# Nanobody replacements against an AlpA family phage regulatory protein

Target, an AlpA family phage regulatory protein from the Alteromonas/Salinimonas group (possibly one domain of it): MQSSISILKQCEVLEITRQSSTTLWRQVKAGTFSPPIQIGAKATGYIKDEVNAVLTARSIGMPEKELKALVKKLVAQRKERANRLLETIAA

Starting nanobody (VHH): QVQLQESGGGLVQAGGSLRLSCAASGNTKRILVMGWYRQAPGKERELVASIFIFGATNYADSVKGRFTISRDNAKNTVYLQMNSLKPEDTAVYYCAASLGFIDYGQLSRPSKYDYWGQGTQVTVSS

The two are predicted to dock like this:
């Protein structure tokens, strides 16, 4: 699995999805879109692979319950990925 | 500016096969979804199949199991393999492309697509 992470700015996500910022925010609050991460003191972004996973699920009509479960799994994977990296560096 | 060029249409007997091609040219890097629509005389244009740049595909119920959409990223070309053709499949087939995401329930709405080809005739004789 690749260790690199590509980040999208919110404006890039809005362009791809053809959604307003309000709609995107509502989807994040509802748990149907992957939430942004903080990448600096006042900067946030979206993990590209997570955005692609959400859009793939939506493109095949995944039911809302399953989509929420997917998003929870994506967020949980952030911690696991970080833990694996820290273990590699400590080795 | 994206240009779409269909090819591969023609006359075929029922039970036969055809493969349609749609070559995209111009500013193709922003295309997120391509699809095939068809329009029989006196009928509205209907979705046949769609394919997203990340690989997800969708099919109309009437063609599932018989038609396969695929793409060749190197050539910016999308294909529609049509097997077990029926007279009901007779129509003009149009290639369409969108520069933005289209939700599953909206894939059948022609207004969601930004670019269209000129169409290619498919005629299935009984």
């Amino acid at each position: 699995m690749q260790s690199s992470i590509s980040i999208l700015k919110q404006c890039e996500v809005l362009e791809i999805t053809r959604q307003s910022s309000t709609t995107l925010w509502r989807q994040v609050k509802a748990g149907t879109f992957s939430p942004p991460i903080q990448i600096g003191a006042k900067a946030t972004g979206y993990i590209k692979d997570e955005v692609n996973a959400v859009l793939t699920a939506r493109s095949i009509g995944m039911p809302e319950k399953e989509l929420k479960a997917l998003v929870k799994k994506l967020v949980a994977q952030r911690k696991e990925r970080a833990n694996r990296l820290l273990e590699t560096i400590a080795a | 500016q994206v240009q779409l060029q269909e090819s591969g249409g023609g006359l075929v007997q029922a039970g036969g096969s055809l493969r349609l091609s749609c070559a995209a040219s111009g500013n193709t890097k922003r295309i997120l979804v391509m699809g095939w629509y068809r329009q029989a005389p006196g009928k509205e244009r209907e979705l046949v199949a769609s394919i997203f740049i990340f690989g997800a595909t969708n099919y109309a119920d009437s063609v599932k199991g018989r038609f396969t959409i695929s793409r060749d990223n190197a050539k910016n070309t999308v294909y529609l393999q049509m097997n077990s053709l029926k007279p009901e499949d007779t129509a003009v087939y149009y290639c369409a492309a969108s520069l933005g995401f289209i939700d599953y329930g909206q894939l059948s709405r022609p207004s969601k697509y930004d670019y269209w080809g000129q169409g290619t005739q498919v005629t299935v004789s009984s």

The site on the target was mostly helical and had two parts. One comprised Glu15, Ile16 and Thr17, followed by Arg18 in a loop. The other comprised Asn52, Leu55, Thr56, Arg58, Ser59 and Ile60, followed by Gly61 in a loop. The nanobody met this surface with its three binding loops, CDR1, CDR2 and CDR3.

All structures and binding effects described here were computed, not measured. Residues are numbered sequentially along each chain, without an antibody numbering scheme. Each variant was made from and compared with the template, meaning the best design up to that point.

## 1. S98L

The CDR3 replacement S98L was strongly disfavored by the calculation. The binder's Ser98 had only grazed the target's Arg18, yet with leucine there the complex could not be modelled reliably. Leucine is larger and has no hydroxyl, so it may have crowded the loop or made a poor neighbor for the charged arginine.

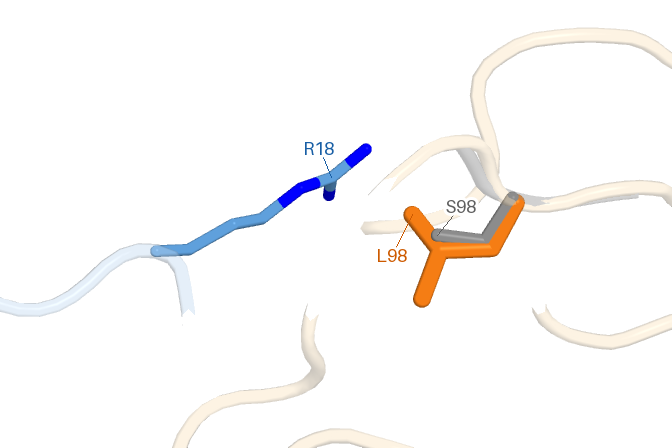
S98L laid onto the template's pose, with the old side chain in gray, the new one in orange and the target's Arg18 in blue. Here and below, any dashes link polar atoms that lie close in one sampled model; some don't hold up in repeat predictions, and the text doesn't count them.

## 2. F101G

F101G, in CDR3, was predicted to diminish binding greatly. Phe101 had linked both parts of the site: its backbone hydrogen-bonded to that of the target's Ile16, and it rested against Thr17, Leu55, Arg58 and Ser59. The glycine variant had no dependable binding position. Glycine can still form backbone bonds, so the likely costs were the missing ring and a floppier loop.

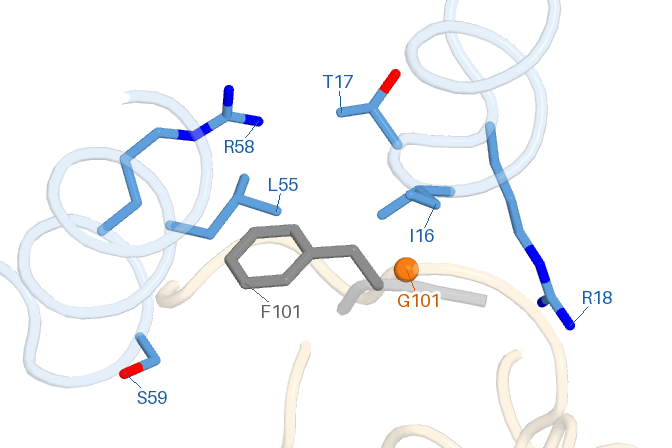
F101G laid onto the template's pose, among target residues Ile16, Thr17, Arg18, Leu55, Arg58 and Ser59.

## 3. S98E

The calculation heavily disfavored S98E. A glutamate near the target's Arg18 could in principle have turned serine's faint contact into a salt bridge, but no credible complex emerged. Since leucine had fared similarly, the size of the side chain at this CDR3 position probably mattered more than its charge.

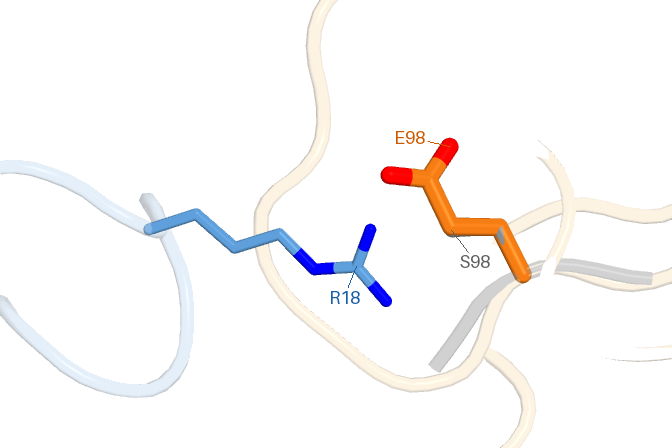
S98E superimposed on the template's pose beside the target's Arg18.

## 4. D103P

With D103P, binding was predicted to diminish sharply. Asp103 in CDR3 had formed a salt bridge with the target's Arg58, and the variant could not be placed on the target with confidence. Proline both removes the charge and restricts the backbone, and this variant alone could not separate those effects.

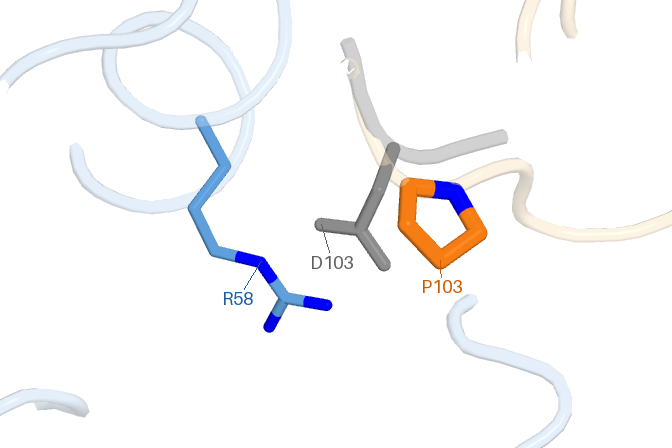
D103P laid onto the template's pose next to the target's Arg58.

## 5. F101M

F101M was disfavored by a wide margin in the calculation. Methionine kept this CDR3 position hydrophobic, but the binder's placement became uncertain. A flexible chain apparently could not stand in for the broad, flat ring that had lain against the target's Thr17, Leu55, Arg58 and Ser59.

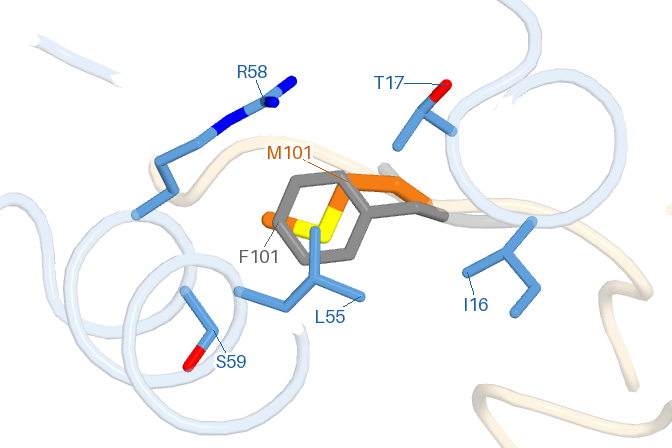
F101M with target residues Ile16, Thr17, Leu55, Arg58 and Ser59.

## 6. Y104E

The replacement Y104E was predicted to diminish binding severely. Tyr104 in CDR3 had covered the target's Ser59, Ile60 and Gly61, where the helix gives way to a loop, and no trustworthy arrangement was found for the variant. Glutamate probably offered too little packing surface while bringing a charge to an uncharged patch.

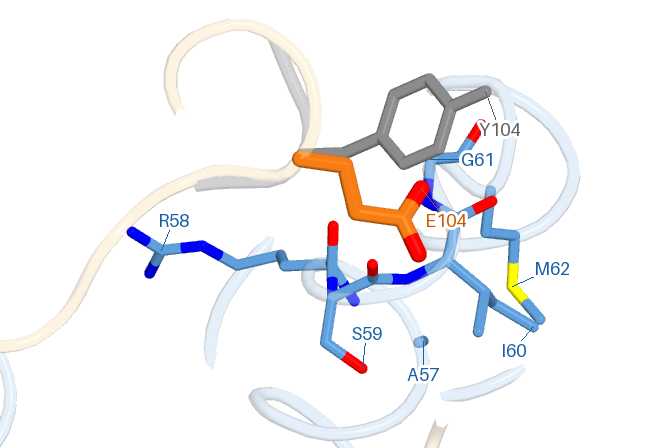
Y104E overlaid on the template's pose, with the target's stretch from Ala57 to Met62.

## 7. D103A

The calculation strongly disfavored D103A. Alanine could not keep the salt bridge from CDR3 to the target's Arg58, and the complex was again poorly defined. Because alanine lacks proline's backbone constraint, the two results together pointed to the lost carboxylate as the main problem.

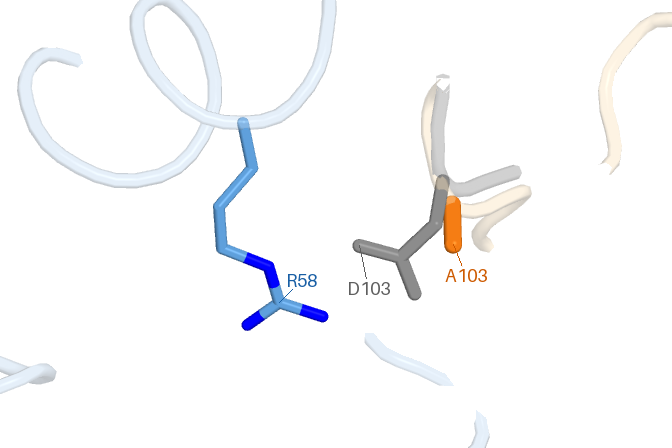
D103A laid onto the template's pose near the target's Arg58.

## 8. Y113W

Y113W was predicted to boost binding, and this variant became the template. Neither tyrosine nor tryptophan at this CDR3 position stayed in contact with the target, so direct contacts did not explain the gain. One possibility is that the larger ring helped support the loop's binding conformation.

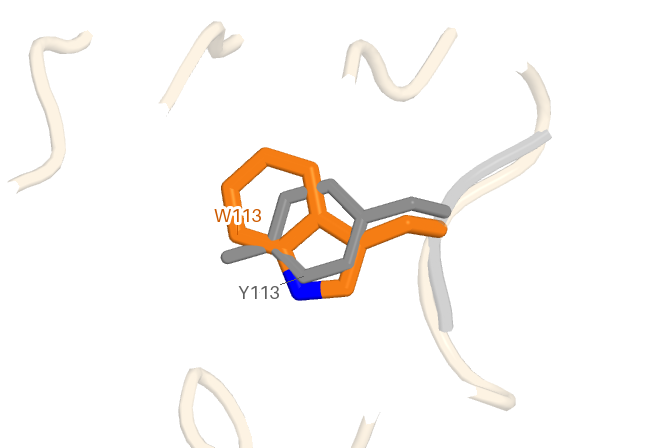
Y113W, with no target residue close enough to be drawn.

## 9. D103W

Against the template carrying Trp113, D103W was heavily disfavored by the calculation. Aromatic rings can stack against arginine, but trading the salt bridge to the target's Arg58 for a tryptophan left no reliable model of the complex. Rigid, small and bulky side chains had now all fared badly here, and all lacked the negative charge.

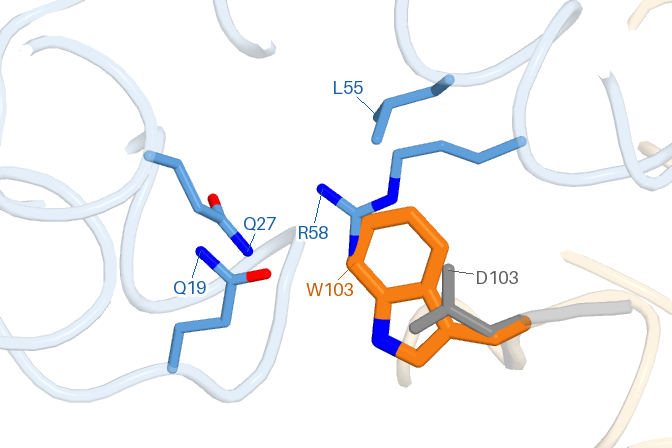
D103W superimposed on the template's pose, with target residues Gln19, Gln27, Leu55 and Arg58.

## 10. S98V

S98V was predicted to diminish binding greatly. In this template, Ser98 hydrogen-bonded to the target's Arg18, whereas the valine variant had no convincing placement. Valine is branched and has no hydroxyl to make that bond. Taken with leucine and glutamate, it suggested that this CDR3 position needed a side chain both small and polar.

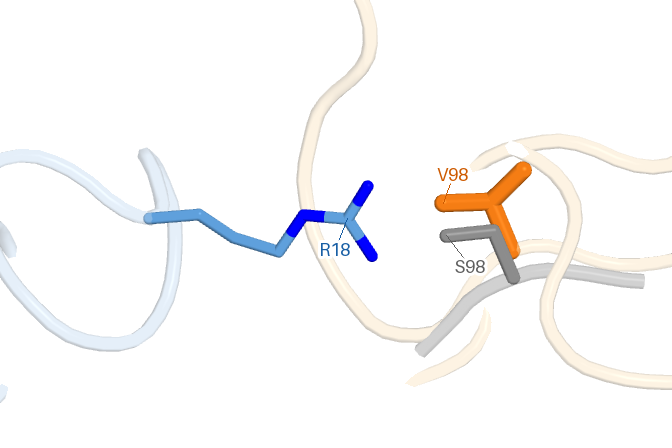
S98V beside the target's Arg18.

## 11. F52Y

The CDR2 replacement F52Y was disfavored by the calculation. Both rings sat against the target's Ser59, but the variant lost a hydrogen bond that the template had made between the backbones of binder Tyr104 and target Arg58. The added hydroxyl may have shifted the fit enough to disturb the neighboring loop.

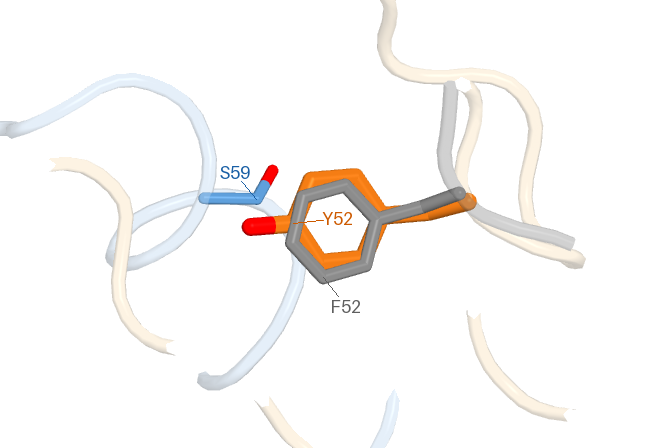
F52Y next to the target's Ser59.

## 12. Y104R

Binding was predicted to diminish with Y104R. Arginine in this CDR3 position still lay against the target's Ser59 and Ile60 and added a hydrogen bond to the Ile60 backbone. However, it gave up the contact with Gly61 and the backbone bond to Arg58. Its long chain may have mimicked part of tyrosine's packing, which would explain why the penalty was smaller than for glutamate.

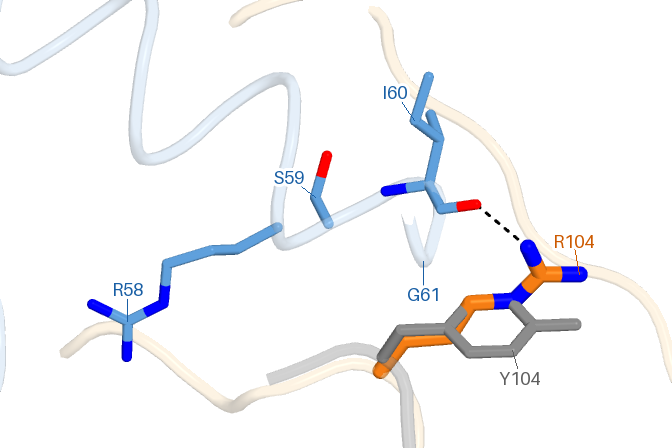
Y104R with target residues Arg58, Ser59, Ile60 and Gly61.

## 13. L32Y

The calculation favored L32Y, which was carried forward alongside Y113W. In the template, Leu32 of CDR1 had only brushed the target's Ile16, whereas tyrosine packed against it. The longer, broader side chain probably covered this hydrophobic spot more fully.

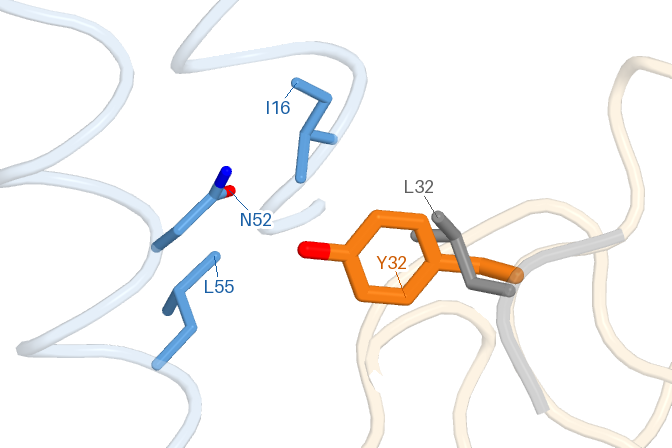
L32Y with target residues Ile16, Asn52 and Leu55.

## 14. R30Q

R30Q left predicted binding essentially unchanged, and the template kept Arg30. This CDR1 arginine had formed a salt bridge with the target's Glu15, while glutamine made no lasting contact. The pair therefore seemed to contribute little, as can happen when water competes well for both charges.

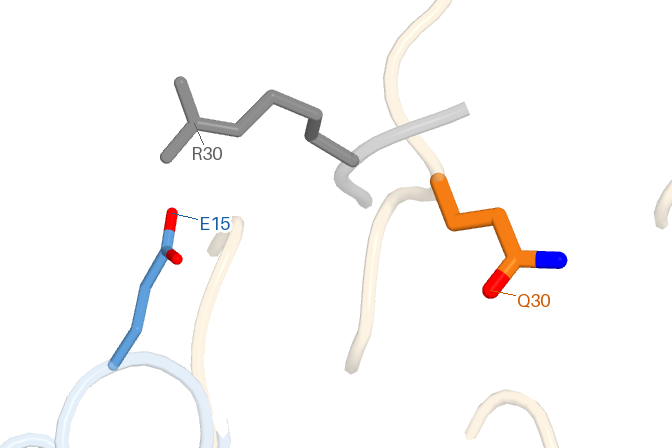
R30Q near the target's Glu15.

## 15. G100A

G100A was predicted to boost binding and joined L32Y and Y113W in the template. Gly100 in CDR3 had made only marginal contact with the target's Ile16 and Arg18. Alanine settled against Arg18, and the binder's neighboring Phe101 gained packing with Ile16. The methyl group may have filled a small gap and also steadied the loop, since alanine allows fewer backbone conformations than glycine.

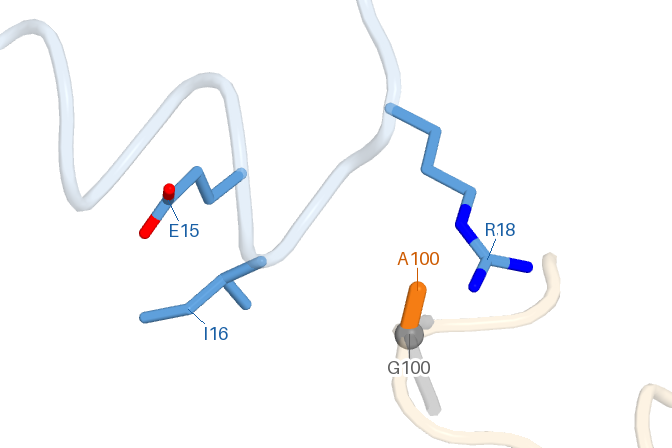
G100A with target residues Glu15, Ile16 and Arg18.

## 16. N58Y

The calculation disfavored N58Y in CDR2. The binder's Asn58 had hydrogen-bonded to the backbone of the target's Ser59, and tyrosine found no stable contact in its place. The backbone bond between binder Tyr104 and target Arg58 also disappeared, as it had with F52Y. This suggested that CDR2 helped seat CDR3 at the end of the target's helix.

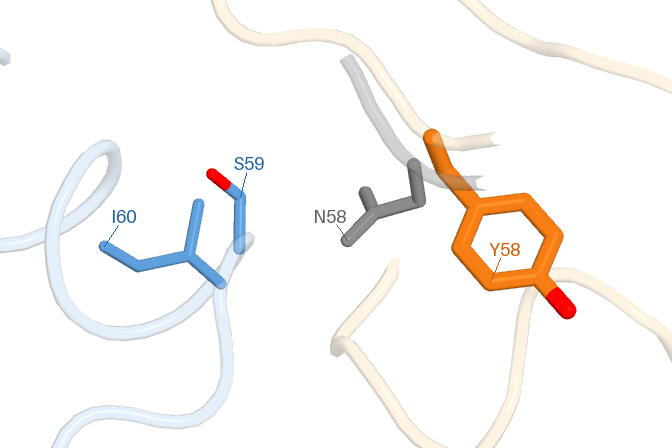
N58Y beside target residues Ser59 and Ile60.

## 17. D114E

D114E, in CDR3, was predicted to diminish binding. Aspartate and glutamate each formed a salt bridge with the target's Arg18, so the contacts did not account for the difference. Glutamate's extra methylene may have made the pairing more strained or more costly to hold still.

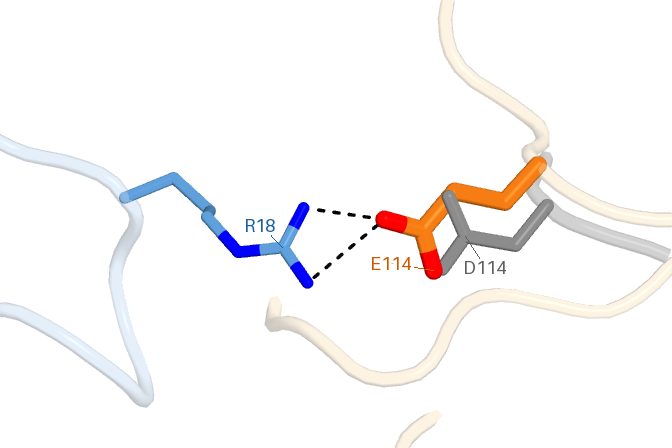
D114E next to the target's Arg18.

## The resulting design

The best design was variant 15, which combined L32Y, G100A and Y113W. The calculation strongly favored it over the starting nanobody, and its interface was predicted with confidence.

Final sequence: QVQLQESGGGLVQAGGSLRLSCAASGNTKRIYVMGWYRQAPGKERELVASIFIFGATNYADSVKGRFTISRDNAKNTVYLQMNSLKPEDTAVYYCAASLAFIDYGQLSRPSKWDYWGQGTQVTVSS

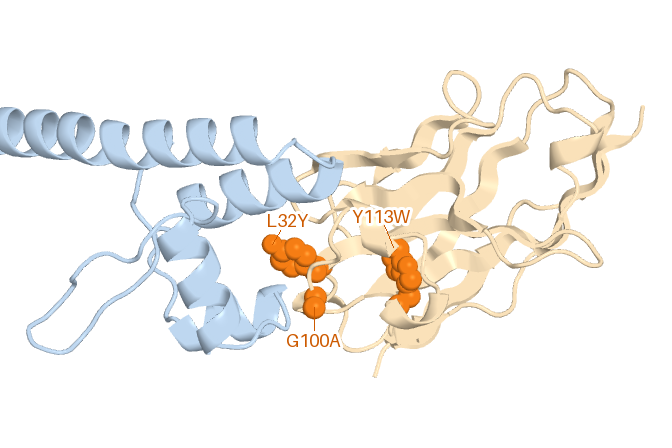
The whole final complex, with the target in pale blue, the binder in pale orange and the side chains introduced by L32Y, G100A and Y113W as orange spheres.

## What the predictions favored for this target

The predictions favored an interface carried by aromatic and acidic side chains in CDR3. The binder's Phe101 spanned the target's Ile16, Leu55, Arg58 and Ser59, while its Tyr104 covered the target from Ser59 to Gly61, and both added backbone hydrogen bonds. Aspartates suited the target's arginines, with Asp103 facing Arg58 and Asp114 facing Arg18. By contrast, the salt bridge from binder Arg30 to target Glu15 appeared dispensable.

Around that core, the preferred binder had small residues near the target's Arg18, namely serine at 98 and alanine at 100. It also had tyrosine at 32 to reach the target's Ile16, and tryptophan at 113, whose benefit seemed indirect. In CDR2, Phe52 and Asn58 were preferred against the target's Ser59. The binder's Phe54 lay against target residues Leu55, Thr56 and Ser59, but its importance was not tested.

The predictions argued against larger side chains at binder position 98, removing the ring at 101 or 104, removing the charge at 103, lengthening the acid at 114, and placing tyrosine at 52 or 58.